Minibinder mutations against a Micrococcales S18 acetyltransferase

A tryptophan on one strand of the target, with several side chains of a binder helix gathered against it, was the landmark of this site. The target was ribosomal protein S18-alanine N-acetyltransferase from Micrococcales, and the binder was a 74-residue miniprotein. Every structure and every effect on binding described here was predicted by computation rather than measured.

Target sequence: MTADTGPGARDDRTGSVVPGRSGGSGRSVRALADADVPRLVELERELFGAGAWSAAMLRDELAAPGRWYVGVDGDVEGEGAGDDGADAGARADVGGSGSELVAYAGLWFDGDTATVMTLGVARRAQRRGLGGVLLEALVARARELGADALLLEVRVDNDPAIALYRRAGFEVLGRRRRYYQPEDVDAFTMRLVLGPSAATYPGHHG

Starting binder sequence: GRRKLPGRPLTSSEAFRFLAARADDIPAARRELRASYGRVYREADPEDREDVLFAYERDLKMLDQYAAWLAERA

A model of the two together, with the target as the first chain:
Amino acid sequence: MTADTGPGARDDRTGSVVPGRSGGSGRSVRALADADVPRLVELERELFGAGAWSAAMLRDELAAPGRWYVGVDGDVEGEGAGDDGADAGARADVGGSGSELVAYAGLWFDGDTATVMTLGVARRAQRRGLGGVLLEALVARARELGADALLLEVRVDNDPAIALYRRAGFEVLGRRRRYYQPEDVDAFTMRLVLGPSAATYPGHHG
Amino acid sequence: GRRKLPGRPLTSSEAFRFLAARADDIPAARRELRASYGRVYREADPEDREDVLFAYERDLKMLDQYAAWLAERA
Repeated sequence: MTADTGPGARDDRTGSVVPGRSGGSGRSVRALADADVPRLVELERELFGAGAWSAAMLRDELAAPGRWYVGVDGDVEGEGAGDDGADAGARADVGGSGSELVAYAGLWFDGDTATVMTLGVARRAQRRGLGGVLLEALVARARELGADALLLEVRVDNDPAIALYRRAGFEVLGRRRRYYQPEDVDAFTMRLVLGPSAATYPGHHG
Repeated sequence: GRRKLPGRPLTSSEAFRFLAARADDIPAARRELRASYGRVYREADPEDREDVLFAYERDLKMLDQYAAWLAERA
């Protein structure tokens, strides 16, 4: 796969979240391991095109220091009816032989601050709150690690993701111009303050 | 060959890729990173400079962690 010049390609690692029920209770979040890499490659290609991480990069991310990668399994595609009202209670989210990874996220903790490295939800599993579930897991892990903040970058034109992040308490920290190529789209840097200064801290050291 | 650094702050993914490609000479990678961010800072609008410094410090922390990890594996 060569460099992606098509309009559908996105390298917005945190952009596949969509609005849904906060907290998606009952979803099992599990740690990712090397055995997940083949499926992660598929999801990366689906979601990020030319910006997709290779198998080698994924293995490094799972092994590198300060990393924490998790995911959510769902039903194998083609097993159920579409997501309509007549079928809501029949959706097969029971565990079993028909499960595969459908959403994943990872953070990097540097000893002071955590950064969202990626957050991806398979297109068929979007709009079901999985982005929120994973975001909550990353926030909880960042708090457990003692991070003073959780940071991310997101395309300025990704309104659904930005809305989700704002609802979780993230605020825009800055704007990086012409960040995403070839579309020449700016990125917001966003920050969730986690330390004791959340309400009163005037900002970074100066 | 190794790709040149862009004229903007790196994402964390780009930073990791940069470091992995230069694992054989971490001091050179550090010098290259410093030189690149120096140019980015000087050329940035004043309102963006705090973010540039934050990104630089973050990338240096990643480099230090990565270097320590490589040394433990040697």

The binder's third helix ran past that tryptophan, Trp108. Its first helix met the target around Trp53 and Met57, and its N-terminal loop lay against target Tyr179. Each mutant was built from and compared with the template, meaning the best design so far. All mutations were in the binder.

Mutant 1. The mutation p.Met62Val replaced a third-helix methionine that rested against target Trp108. Computed binding went down sharply, and the template was kept. The mutant could not be placed reliably on the target. Valine is short, β-branched and less suited to helices, so it probably could not reach the indole ring as methionine had.

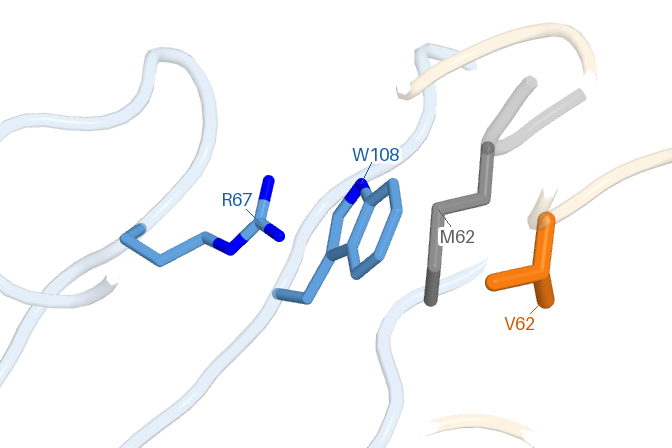
The p.Met62Val site with target Arg67 and Trp108, showing the old side chain in gray, the new one in orange and target residues in blue. Throughout, dashed lines are the polar contacts of just the one model drawn; the text goes by what most predictions agree on, which may be fewer bonds.

Mutant 2. One turn away, p.Arg58Tyr changed an arginine that lay against target Trp108 and formed a salt bridge with Glu153. This mutant greatly underperformed the template in silico and was dropped. No dependable binding arrangement emerged. Loss of the positive charge, together with a rigid ring where a flexible chain had fitted, was a plausible cause.

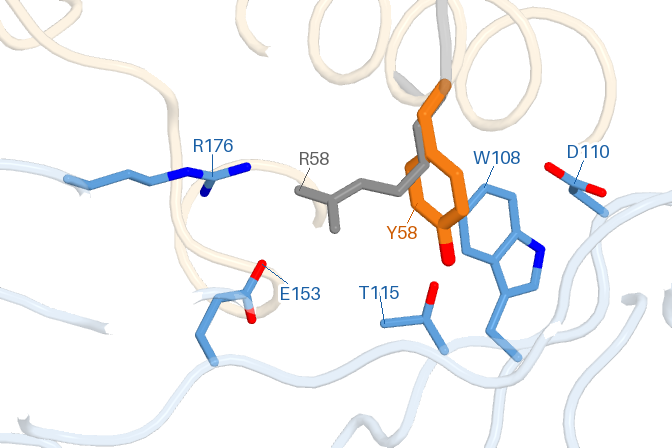
The p.Arg58Tyr mutant laid onto the earlier design's pose, with target Trp108, Glu153 and Arg176.

Mutant 3. In the N-terminal loop, p.Pro9Phe replaced a proline that only grazed target Arg176 and Tyr179. The mutation was predicted to strengthen binding, and the mutant became the template. The binder shifted on the target, Phe9 found no lasting partner, and binder Thr11 lost its backbone hydrogen bond to Tyr179. These contacts did not explain the gain.

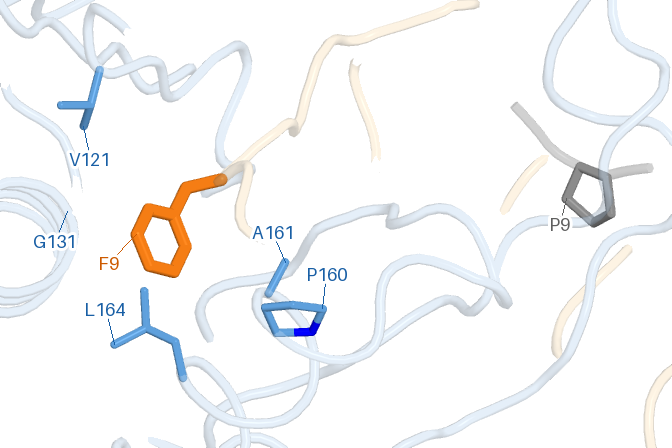
The p.Pro9Phe site, with the old binder laid onto the new pose and target Val121, Gly131, Pro160, Ala161 and Leu164 drawn.

Mutant 4. The neighboring mutation p.Leu10Tyr altered a loop leucine that had no consistent target contact. It was predicted to weaken binding and was not retained. In a shifted pose, the Tyr10 backbone hydrogen-bonded to target Tyr179, and binder Gln65 bonded to the backbone of target Asp110. The added bonds left the decline unexplained.

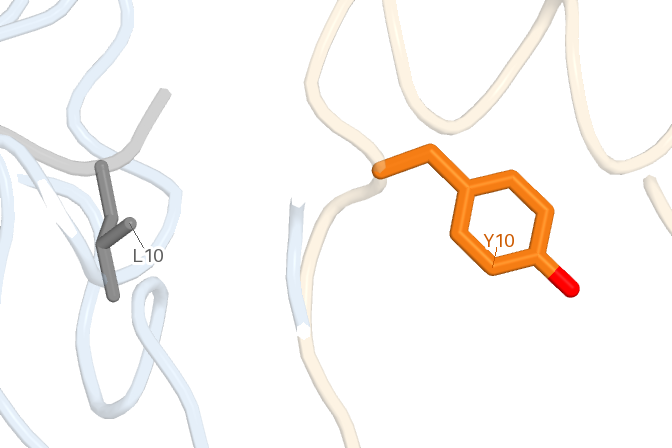
The p.Leu10Tyr site, with the old binder laid onto the new pose and no target residue near enough to draw.

Mutant 5. On the third helix, p.Lys61Tyr exchanged a lysine that leaned on target Asp110 and formed salt bridges with it and Asp112. Computed binding fell steeply, so the template stood. The mutant's position on the target was uncertain. A neutral aromatic ring was presumably a poor substitute for a positive charge beside these carboxylates.

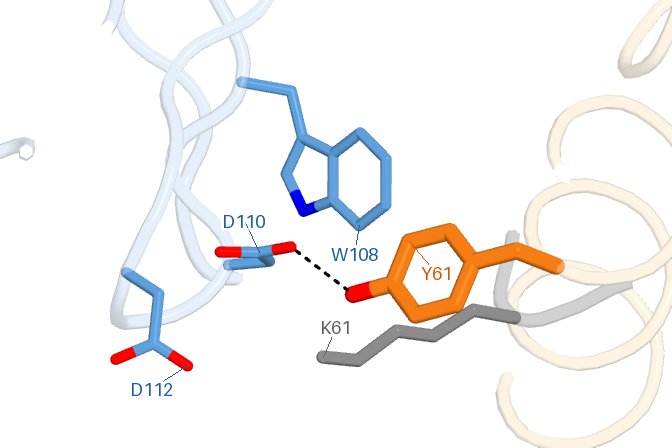
The p.Lys61Tyr site beside target Trp108, Asp110 and Asp112.

Mutant 6. This mutant combined p.Gly7Phe and p.Arg8Asn in the loop with p.Arg39Glu in the second helix. None of the original residues touched the target steadily in the template. The combination underperformed in silico and was set aside. The new residues made no steady contact either, although binder Gln65 gained a hydrogen bond to the backbone of target Asp110. The contacts offered no explanation, and no single mutation could be blamed.

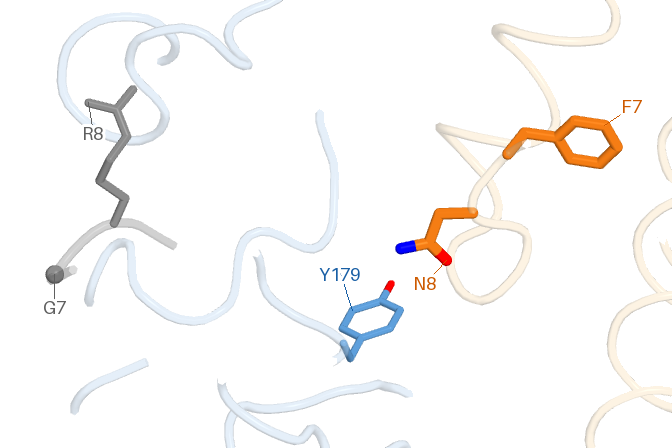
The p.Arg8Asn and p.Gly7Phe sites with target Tyr179, the old binder laid onto the new pose.

Mutant 7. Late in the third helix, p.Trp69Arg replaced a tryptophan that covered target Ala63 and Pro65. The change was predicted to diminish binding greatly and was discarded. No trustworthy pose was obtained. This small nonpolar patch likely suited a broad, flat ring much better than a flexible, charged chain.

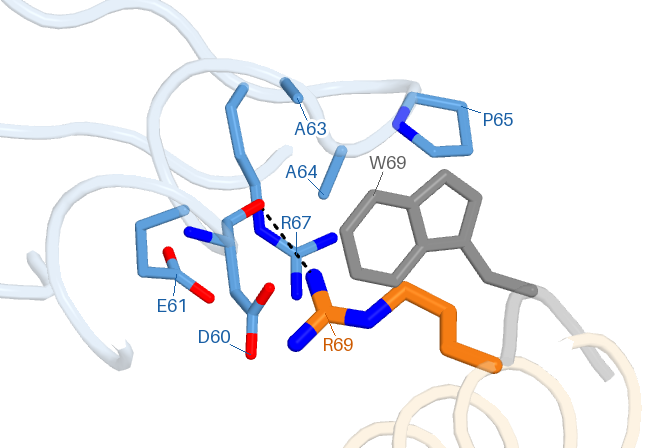
The p.Trp69Arg site with target residues including Ala63, Ala64 and Pro65.

Mutant 8. With p.Tyr66Lys, a third-helix tyrosine lacking any stable target contact became a lysine. Computed binding went down, leaving the template unchanged. Lys66 formed a salt bridge with target Asp60, the pose moved, and binder Phe9 came against target Phe48. The new ion pair may not have repaid the cost of removing water from the charges or of losing the aromatic ring.

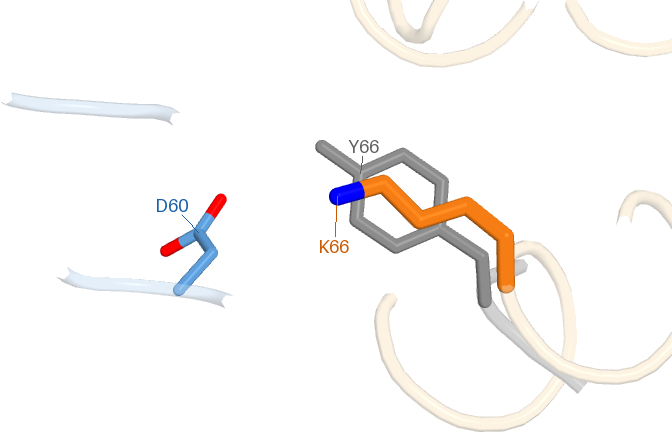
The p.Tyr66Lys site with target Asp60.

Mutant 9. In the first helix, p.Ser13Arg lengthened a small residue that touched target Trp53. The mutant outperformed the template in silico and replaced it. Arg13 formed a salt bridge with target Glu44, lay against Phe48 and Trp53, and hydrogen-bonded to Thr118 and the Gly51 backbone, while its own backbone bonded to Trp53. As the pose shifted, binder Arg8 and Leu10 gained hydrogen bonds with target Tyr179, and binder Thr11 met target Tyr180. Arginine appeared to suit a pocket offering aromatic walls for its long chain and an acid for its charged tip.

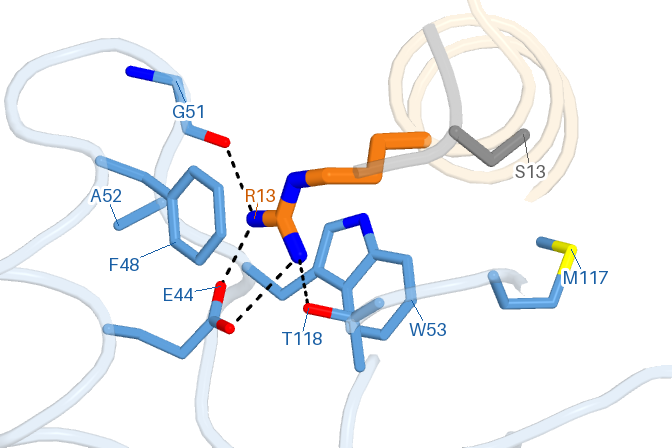
The p.Ser13Arg site among target Glu44, Phe48, Gly51, Trp53 and Thr118.

Mutant 10. The mutations p.Arg3Glu, p.Phe9Pro and p.Ser12Pro came together. In the template, Arg3 had no regular partner, Phe9 now rested on target Arg176 and Tyr179, and Ser12 touched target Met117 and hydrogen-bonded to Glu153. The set was predicted to boost binding and was carried forward. Glu3 remained unengaged, the restored Pro9 only brushed Arg176 and Tyr179, and Pro12 nestled against target Thr115, Met117 and Glu153. Binder Glu50 and Asp51 reached target Pro202 and Tyr201, respectively, while some contacts lapsed, including that of binder Thr11 with target Tyr180. Proline may have steadied the start of the first helix, but its contribution was not isolated.

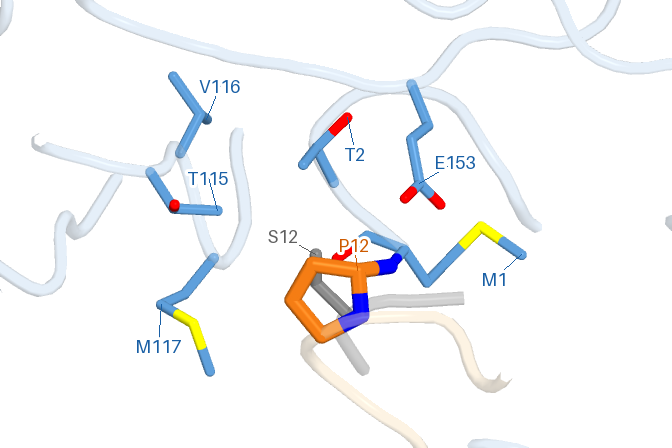
The p.Ser12Pro site with target residues including Thr115, Met117 and Glu153.

Mutant 11. The mutation p.Leu10Ile changed a loop residue whose backbone by now hydrogen-bonded to target Tyr179. The mutant underperformed in silico and was not kept. Ile10 preserved that bond, but binder Phe54 and Tyr66 lost their packing against target Thr200 and Asp60, respectively. Since tyrosine had also fared worse here, leucine may have favored a useful loop shape.

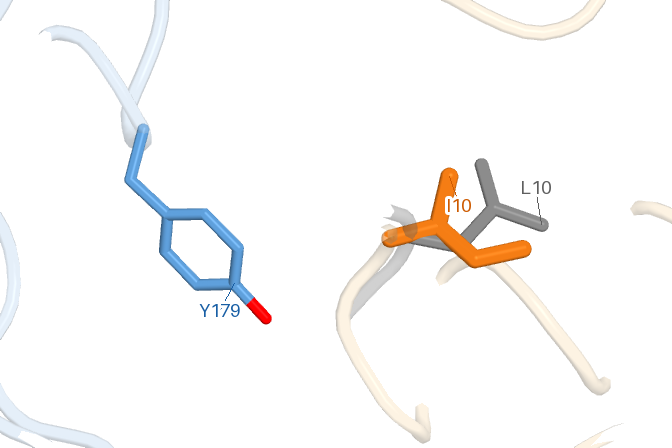
The p.Leu10Ile site next to target Tyr179.

Mutant 12. In the first helix, p.Phe16Trp enlarged a ring seated among target Trp53, Met57, Asp60 and Glu61. Computed binding stayed about level, and the template was retained. Trp16 still lay against Trp53, Asp60 and Glu61 and hydrogen-bonded to the Met57 backbone, while the third helix lost some contacts with target Thr200, Tyr201 and Pro202. The gains and losses may have canceled.

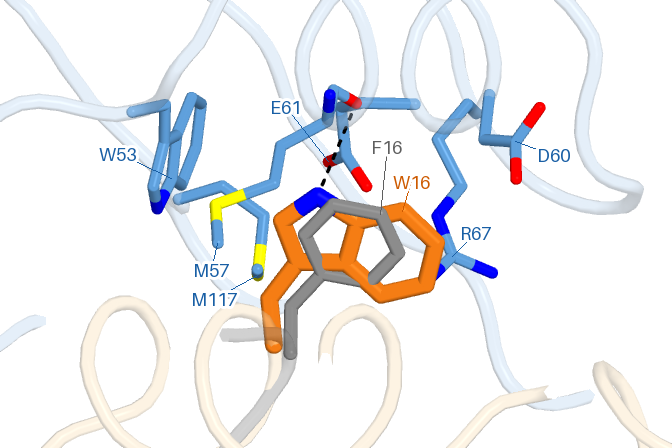
The p.Phe16Trp site among target Trp53, Met57, Asp60 and Glu61.

Mutant 13. The mutation p.Arg58Met replaced the arginine that touched target Trp108 and paired with Glu153, close to the like charge of target Arg176. Weaker binding was predicted, so arginine stayed. Met58 maintained the Trp108 contact without the salt bridge. Pairing with Glu153 apparently outweighed any repulsion from Arg176. Methionine's flexibility might explain why the loss was milder than with tyrosine, although the templates differed.

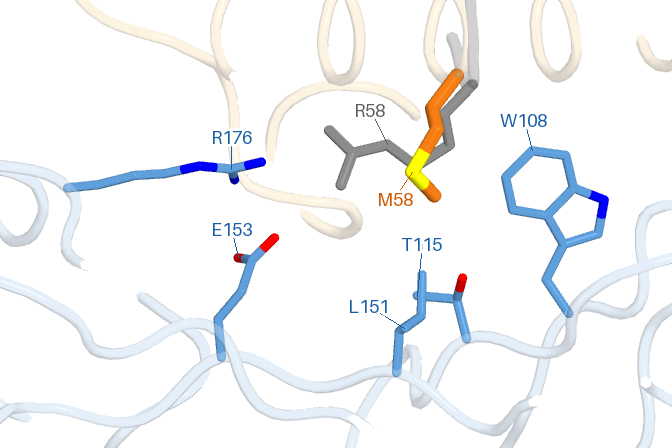
The p.Arg58Met site with target Trp108, Glu153 and Arg176.

Mutant 14. On the third helix, p.Phe54Ile exchanged a ring that contacted target Leu151, Thr200, Tyr201 and Pro202. Computed binding declined, and the template held. Ile54 made no persistent target contact, and nearby binder Glu50 and Asp51 lost their respective links to Pro202 and Tyr201. Hydrophobicity alone seemed insufficient without the ring's reach and flat face.

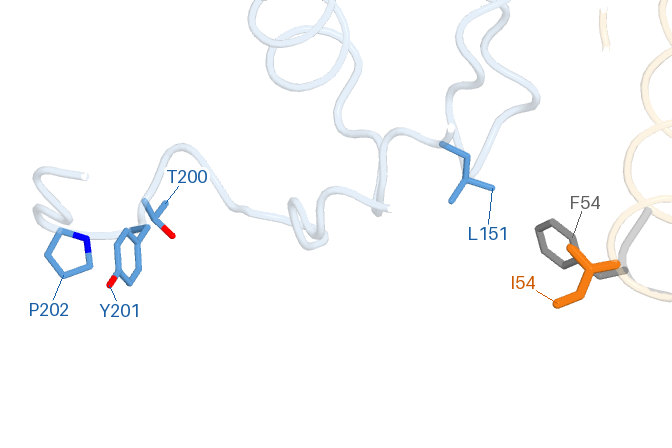
The p.Phe54Ile site with target Leu151, Thr200, Tyr201 and Pro202.

Mutant 15. The first-helix mutation p.Arg17Phe replaced an arginine that hydrogen-bonded to the backbone of target Ala50 and lay along Gly51 and Met57. It was predicted to diminish binding and was not adopted. Phe17 settled against target Trp53 and Met57, but the Ala50 bond disappeared, as did the backbone bond from binder Arg13 to Trp53. The ring's packing probably failed to make up for these polar contacts.

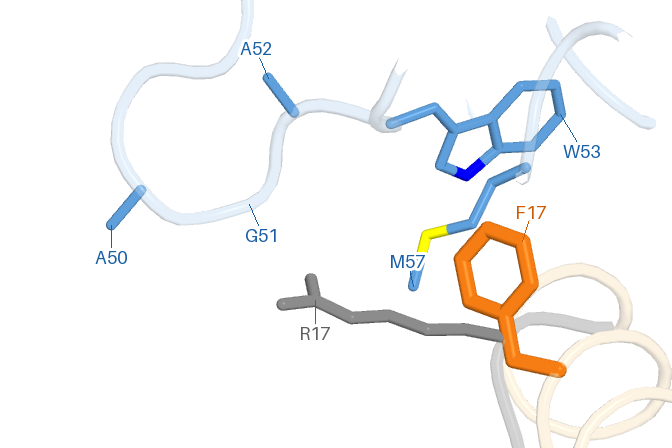
The p.Arg17Phe site with target Ala50, Gly51, Trp53 and Met57.

The best design overall was mutant 10, which far outperformed the start in silico. It carried p.Arg3Glu, p.Ser12Pro and p.Ser13Arg, position 9 having returned to proline.

Final binder sequence: GREKLPGRPLTPREAFRFLAARADDIPAARRELRASYGRVYREADPEDREDVLFAYERDLKMLDQYAAWLAERA

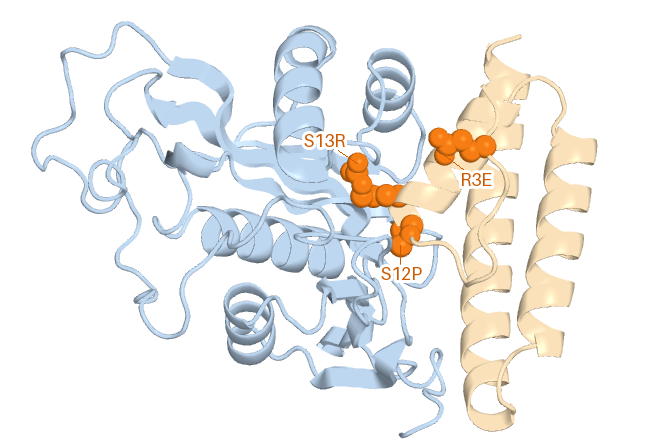
The whole final complex, with the target in pale blue, the binder in pale orange and side chains that differ from the start as orange spheres.

On the binder's third helix, the predictions favored long, flexible side chains around target Trp108: a nonpolar Met62 against the ring, a positive Arg58 for target Glu153, and a positive Lys61 for target Asp110 and Asp112. Aromatic residues were preferred on either side, with Phe54 facing target Leu151 and the C-terminal loop, and Trp69 covering target Ala63 and Pro65.

On the first helix, they favored Arg13 for the aromatic pocket by target Glu44 and Arg17 as a hydrogen-bond donor to the target backbone. Position 16 accepted phenylalanine or tryptophan, while Pro12 was supported only as part of a combination. The loop held target Tyr179 largely through backbone hydrogen bonds, with leucine preferred at position 10. The changes to avoid, by these predictions, were neutralizing Arg58 or Lys61, putting β-branched residues at binder positions 10, 54 or 62, and trading the rings of Tyr66 or Trp69 for positive charges.